RelG is a bacterial toxin, and the sequence used here may cover just one domain of it. The site on it is a largely helical surface, joined by a short loop and part of a strand.

The target sequence: MNYTIAIKKQASKALANLSQDSYQKVRDGIRALADNPRPAGCLKLTGREGWRIRIGVYRVIYAIDDSAKKVIILDIGHRKDIYR

The starting binder, an antibody Fv: VH: QVQLVQSGAEVKKPGASVKVSCKAFGYTITDDPVHWVRQAPGQGLEWVGWIDPELDVTKYAQKFQGRVTMTRDTSISTAYMELSRLRSDDTAVYYCARIYYRGGDFDFDVWGQGTMVTVSS VL: DIQMTQSPSSVSASVGDRVTIACRASQDISKYLNWYQQRPGKAPQLLIYAASRLESGVPSRFSGSGSGTDFTLTINSLQPEDFATYYCQQTLGLTLTFGGGTKLEIK

The two are predicted to dock like this:
Amino acid sequence: MNYTIAIKKQASKALANLSQDSYQKVRDGIRALADNPRPAGCLKLTGREGWRIRIGVYRVIYAIDDSAKKVIILDIGHRKDIYR
Amino acid sequence: QVQLVQSGAEVKKPGASVKVSCKAFGYTITDDPVHWVRQAPGQGLEWVGWIDPELDVTKYAQKFQGRVTMTRDTSISTAYMELSRLRSDDTAVYYCARIYYRGGDFDFDVWGQGTMVTVSS
Amino acid sequence: DIQMTQSPSSVSASVGDRVTIACRASQDISKYLNWYQQRPGKAPQLLIYAASRLESGVPSRFSGSGSGTDFTLTINSLQPEDFATYYCQQTLGLTLTFGGGTKLEIK
């Protein structure tokens, strides 16, 4: 199953500010969502639309549109920024 | 074999735009980010920016922000760099490069042959 | 941005000599440093990655050392083909920055 990936502006900015090692890890995790948008360890967010996965020290917030076969990356943050 | 092949030399007038292409052979352009680096005659290497061709994420050096656009066409494994409002000091060889670091035992580095862009009145 | 300062800007040496080139980063970049060789009219070629790891096909007379902010490239027993310009480059961030280069000339 192969979804397309779209990156929202906030997430694109966050990606561009990562270290090279962190970028590669997060990129690989995002690419994997195209094959399985609901991998082990994903969580559906409470009180808002979307999903969350953990990649290393980062959390990736994303939406799934199954009818369009599209994963939309909404935000990427360091896991220690838990109030966001 | 892994190879990056760039479009040919360009001569432009000040104020014009140039679009340089970079086609990947021996791998899929979406596998790794593509960097653009330039070198004015007799000068050092200057990073222009990069694009992740799969995610369409870009970052540009501050001095080029607002004048450079990096795009790609994944169906033909090609990345592009467009520089607008050209000045004589934009005269340089422009390289695309796949600069890849795995954070471990292996690093992989492929450069295009370079594209000479000459800006003259 | 992480600034990279190379020294010397040029060096004259003879075949067989030992040459050392220094590179300093404006902040701690751990081991995230590459060295490139550029011959006239050619694209840069990677010599050393991760500060000290030789790229495939690079002769063992090249070595890199350092970590943090101070790095060196050493060329033992200089050969005619080694007369070129050398650049360091930090790879910690996605914004790549290069040293100003060191031109190695035949004496």

Numbering runs sequentially along each chain rather than following an antibody scheme. Nothing here comes from experiment: both structures and binding effects are computed. Each candidate is built on the best design so far, the incumbent, and compared with it.

The first candidate is heavy-chain Asp31Glu/Val57Thr. Asp31 hydrogen-bonds through its backbone to target Arg27, while Val57 rests against target Ile7 and Leu15. Predicted affinity is far lower, and no reliable binding pose emerges. A polar threonine may suit that greasy patch poorly, though either change could be responsible.

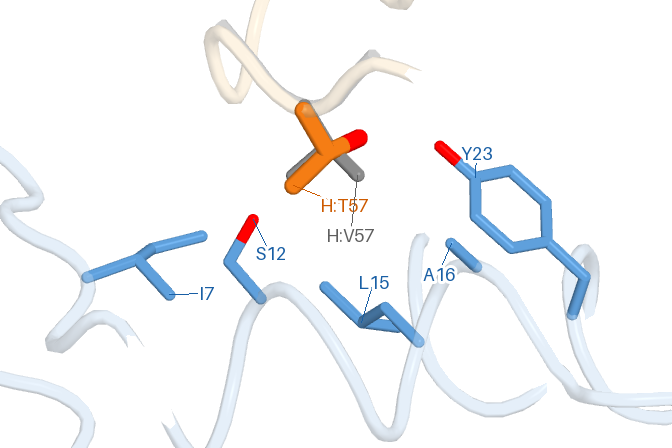
Heavy-chain Val57Thr, with the old side chain gray, the new one orange, and target residues including Ile7 and Leu15 blue. Dashes in these pictures mark polar contacts in a single prediction; the text follows the consensus of the predictions, so the two can differ.

Heavy-chain Asp52Val/Glu54Tyr replaces two CDR-H2 acids. Asp52 hydrogen-bonds to target Tyr23 and forms a salt bridge with Arg27; Glu54 pairs with target Arg27 and Arg31. The predicted loss is large and the pose uncertain, plausibly because the arginines lose their countercharges.

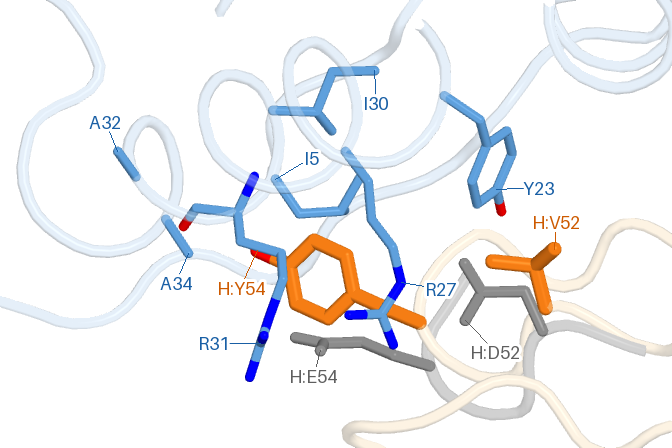
Heavy-chain Asp52Val/Glu54Tyr laid onto the earlier pose, near target Tyr23, Arg27 and Arg31.

Next comes heavy-chain Leu55Met/light-chain Tyr32His. The leucine touches target Ile7, and the tyrosine hydrogen-bonds to target Asp21. The pair is predicted to be very harmful. Without a dependable model of the complex, the contacts cannot say why.

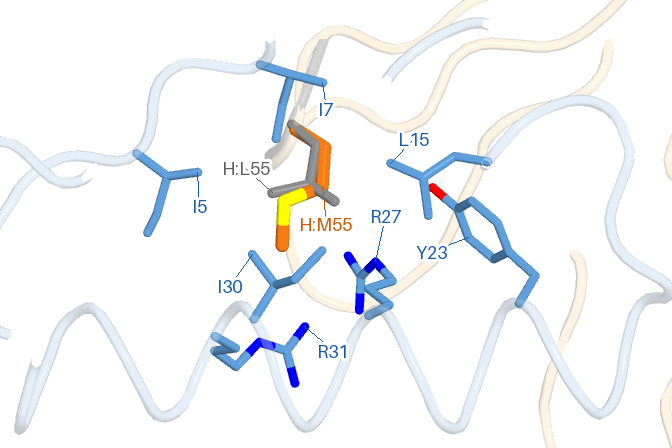
Heavy-chain Leu55Met amid target Ile5, Ile7, Arg27 and Ile30.

Light-chain Leu94Ile/Leu96Lys alters CDR-L3, where Leu94 lies against target Ala16, Leu18, Gln20 and Tyr23, and Leu96 has no lasting contact. Predicted affinity is higher, and this becomes the incumbent. Ile94 keeps Ala16 and Tyr23, while Lys96 hydrogen-bonds to Gln20. Giving that amide a partner may explain the improvement, although the isoleucine could also contribute.

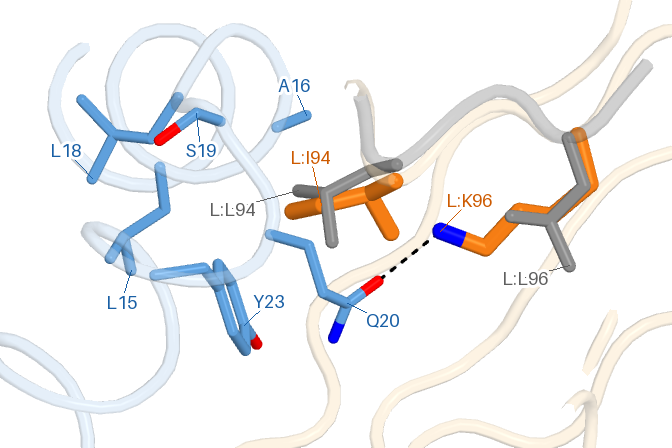
Light-chain Leu94Ile/Leu96Lys beside target Ala16, Gln20 and Tyr23.

Heavy-chain Asp52Arg/Lys59Gln swaps the acid that engages target Tyr23 and Arg27, plus a lysine that touches target Ala16 and hydrogen-bonds to Asn17. The result is a large predicted loss, with no convincing pose. An arginine facing Arg27 would probably turn attraction into repulsion.

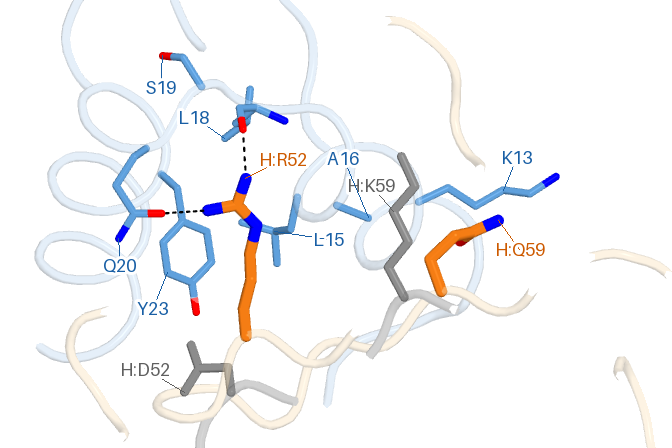
Heavy-chain Asp52Arg/Lys59Gln with target Ala16, Gln20 and Tyr23.

In heavy-chain Thr30Tyr/light-chain Gly93Leu, the outgoing threonine makes a backbone hydrogen bond to target Arg27, and the glycine grazes target Ser19 and Gln20. The changes are predicted to be harmless, but the incumbent stays. Tyr30 only brushes Arg27, and Leu93 only Gln20. A new hydrogen bond from heavy-chain Tyr101 to target Gln24 may offset the lost one.

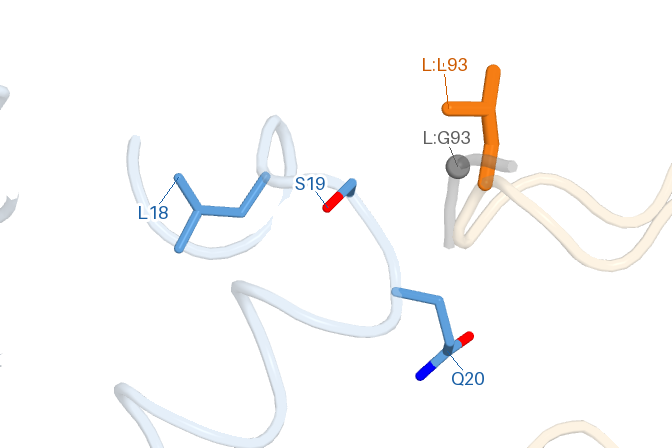
Light-chain Gly93Leu next to target Leu18, Ser19 and Gln20.

Heavy-chain Val34Ile/Glu54Ser changes a CDR-H1 valine with no stable target contact and a glutamate now salt-bridged to target Arg31. It brings a predicted gain, and both changes carry forward. Ser54 hydrogen-bonds to target Arg27 and still touches Arg31, so a compact hydroxyl may fit better here than a long acid. Ile34 stays off the target but could act indirectly.

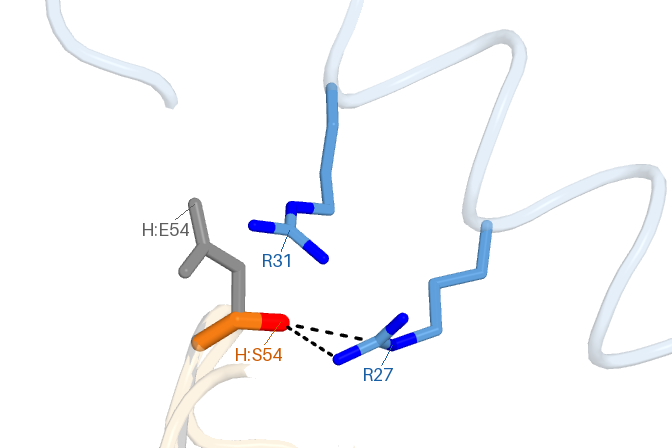
Heavy-chain Glu54Ser with target Arg27 and Arg31.

In CDR-H3, heavy-chain Tyr101Leu/Asp105Ser replaces a ring lying against target Gln20 and an acid without a regular target partner. Predicted affinity is about the same, so neither is kept. Leu101 skims target Gln24 and Ser105 remains unengaged, suggesting that the original side chains add little.

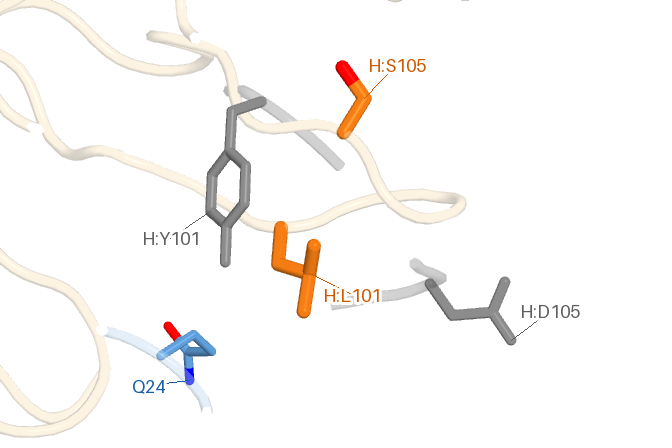
Heavy-chain Tyr101Leu/Asp105Ser near target Gln24, with the old binder laid onto the new pose.

Heavy-chain Ile99Leu/light-chain Gly93Glu involves a CDR-H3 isoleucine with no persistent contact and the glycine beside target Ser19 and Gln20. The pair is predicted to be helpful and becomes the incumbent. Leu99 now presses against Gln20, which Glu93 merely grazes. Leucine's different branching may improve the fit, but the two effects are not separated.

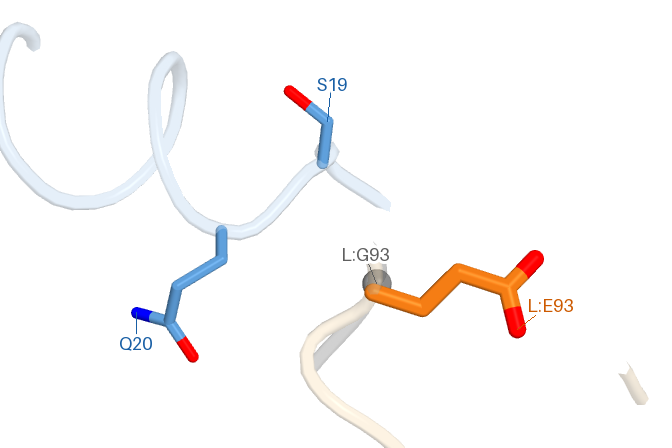
Light-chain Gly93Glu beside target Ser19 and Gln20.

Light-chain Ser52Asp/Thr91Ser changes a CDR-L2 serine that stays off the target and a CDR-L3 threonine that brushes target Gln20. Predicted affinity holds level, and the incumbent remains. The replacements are just as peripheral, which probably explains the indifference.

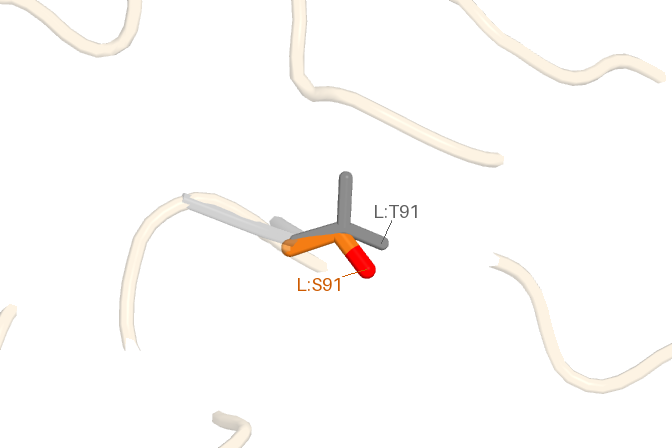
Light-chain Thr91Ser, with no target residue near enough to draw.

Heavy-chain Ser54Phe/Thr58Ile returns to CDR-H2. Ser54 hydrogen-bonds to target Arg27 and touches Arg31, while Thr58 just reaches target Ala16. There is no clear predicted gain or loss, and the incumbent stands. Phe54 lies against target Ile5, Arg27 and Arg31, Ile58 still just reaches Ala16, and heavy-chain Leu55 loses contact with Arg27. The added packing may roughly repay what is lost.

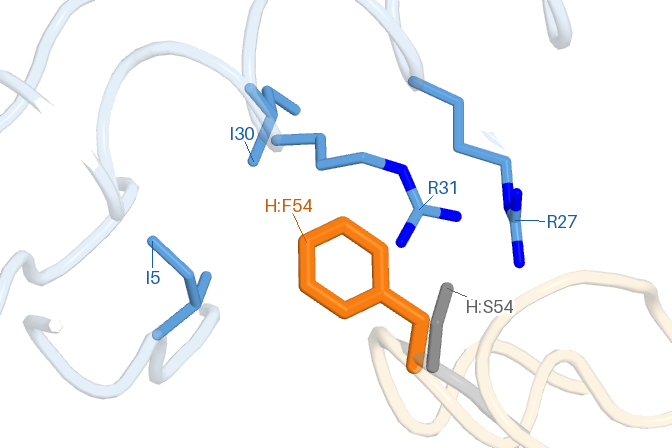
Heavy-chain Ser54Phe among target Ile5, Arg27, Ile30 and Arg31.

Heavy-chain Asp31Glu/Leu55Trp follows. Asp31 has its backbone bond to target Arg27, and Leu55 now nestles among target Ile5, Ile7, Arg27, Ile30 and Arg31. Predicted affinity is lower. Both replacements keep those contacts, and Trp55 even adds a hydrogen bond to target Tyr23. Nearby, heavy-chain Val57 picks up target Ile7 and Ser12, while heavy-chain Ser54 loses Arg31. The contacts do not readily explain the outcome; perhaps the bulky ring strains the loop.

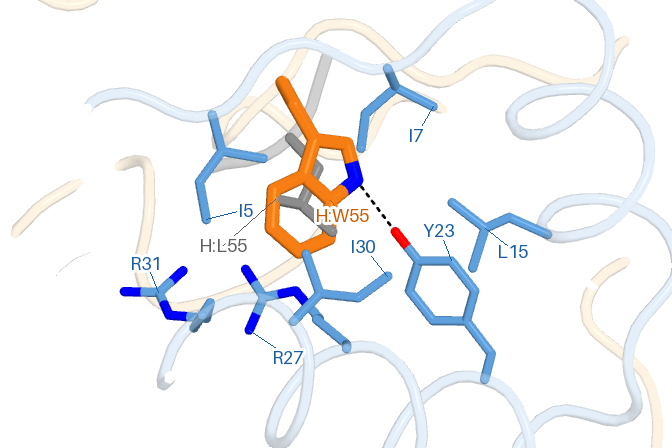
Heavy-chain Leu55Trp with target Ile5, Ile7, Tyr23 and Ile30.

Heavy-chain Asp52Tyr/Phe106Leu exchanges the partner of target Tyr23 and Arg27, along with a CDR-H3 ring covering target Gln20, Asp21 and Gln24. The predicted loss is large, and the antibody cannot be placed with confidence. Removing the charge, shrinking the packing surface, or both could be the cause.

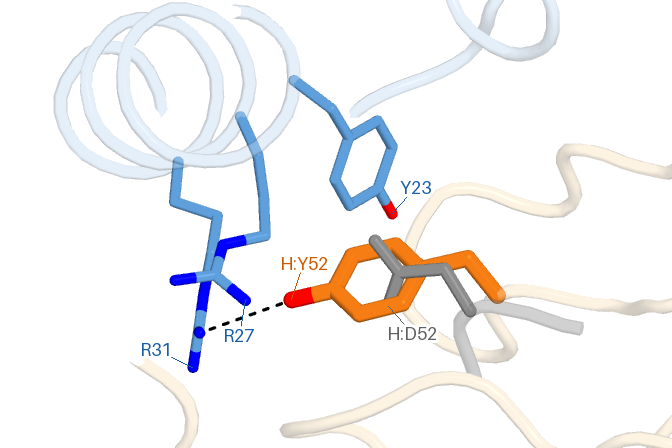
Heavy-chain Asp52Tyr near target Tyr23, Arg27 and Arg31.

In light-chain Leu92Gln/Ile94Val, the leucine shares a backbone-to-backbone hydrogen bond with target Gln20, and the isoleucine contacts target Ala16, Gln20 and Tyr23. This candidate is predicted to be harmful. Gln92 preserves the backbone bond, but Val94 no longer reaches Ala16, hinting that the missing carbon matters.

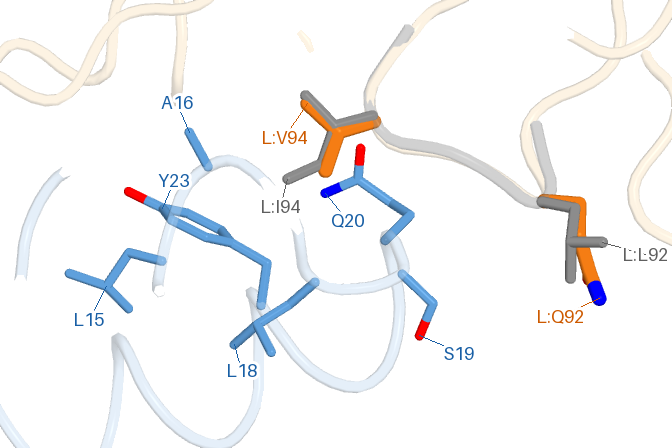
Light-chain Leu92Gln/Ile94Val beside target Ala16, Gln20 and Tyr23.

Heavy-chain Asp52Ser/light-chain Glu93Asp changes the acid bonded to target Tyr23 and Arg27 and shortens one that skims target Gln20. Predicted affinity is far lower, with no trustworthy pose. Serine can hydrogen-bond but cannot form a salt bridge, which is the likely problem.

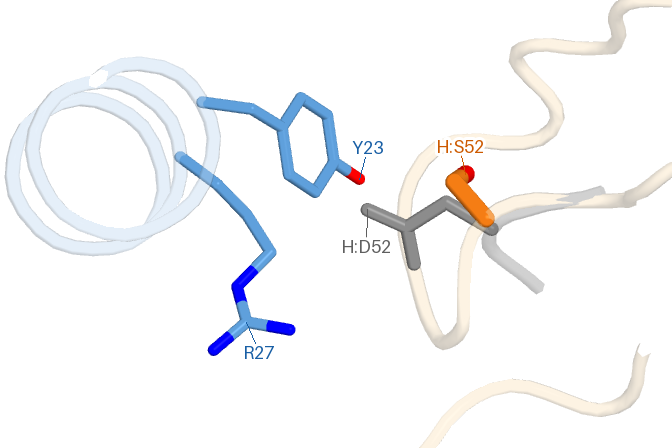
Heavy-chain Asp52Ser with target Tyr23 and Arg27.

Heavy-chain Trp50His/Asp52Phe replaces two CDR-H2 residues that meet target Tyr23, the aspartate also pairing with Arg27. A large predicted loss follows, and the pose is unresolved. Presumably a smaller ring at 50 and a nonpolar one at 52 leave these target residues poorly partnered.

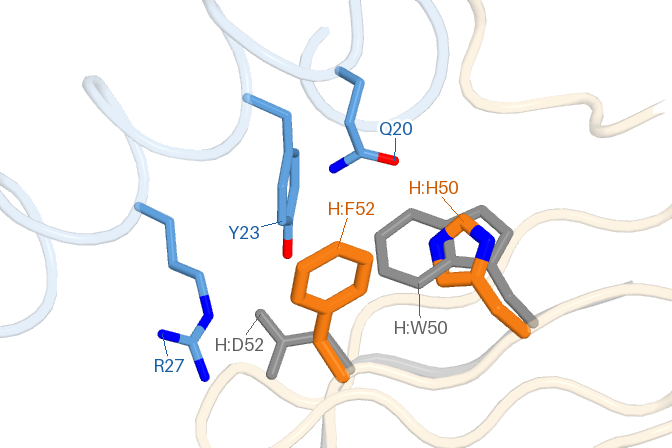
Heavy-chain Trp50His/Asp52Phe laid onto the earlier pose, near target Gln20, Tyr23 and Arg27.

The best design overall combines heavy-chain Val34Ile/Glu54Ser/Ile99Leu with light-chain Gly93Glu/Leu94Ile/Leu96Lys. Its predicted affinity is far higher than the starting design's, and its interface is confidently modelled.

Its sequence: VH: QVQLVQSGAEVKKPGASVKVSCKAFGYTITDDPIHWVRQAPGQGLEWVGWIDPSLDVTKYAQKFQGRVTMTRDTSISTAYMELSRLRSDDTAVYYCARLYYRGGDFDFDVWGQGTMVTVSS VL: DIQMTQSPSSVSASVGDRVTIACRASQDISKYLNWYQQRPGKAPQLLIYAASRLESGVPSRFSGSGSGTDFTLTINSLQPEDFATYYCQQTLEITKTFGGGTKLEIK

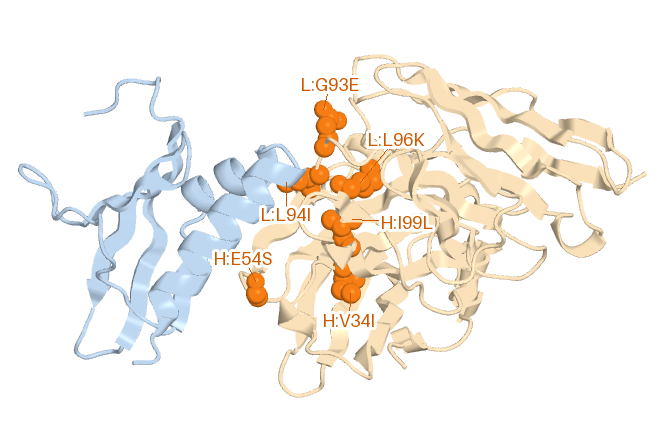
The whole final complex, with the target pale blue, the binder pale orange, and side chains that differ from the start as orange spheres.

The predictions favor, above all, an aspartate at heavy-chain 52 to engage target Tyr23 and Arg27. Valine, arginine, tyrosine, serine and phenylalanine there all accompany large predicted losses, though each comes with a second change. Around it, the favored design has heavy-chain Trp50 against Tyr23 and the backbone of heavy-chain 30 and 31 bonded to Arg27. Heavy-chain 54 needs no charge: serine serves, and phenylalanine appears tolerated.

For the target's nonpolar surface, the predictions favor moderate aliphatic side chains: heavy-chain Leu55 by Ile5, Ile7 and Ile30, heavy-chain Val57 by Leu15 and Ala16, and light-chain Ile94 by Ala16 and Tyr23. Heavy-chain Lys59 adds a hydrogen bond to the Ala16 backbone. Target Gln20 is best surrounded, with packing from heavy-chain Leu99 and Phe106 and hydrogen bonds from light-chain Lys96 and the Leu92 backbone.

Since changes come in pairs, the other warnings are tentative: avoid methionine or tryptophan at heavy-chain 55, a polar residue at heavy-chain 57, and a smaller side chain at light-chain 94.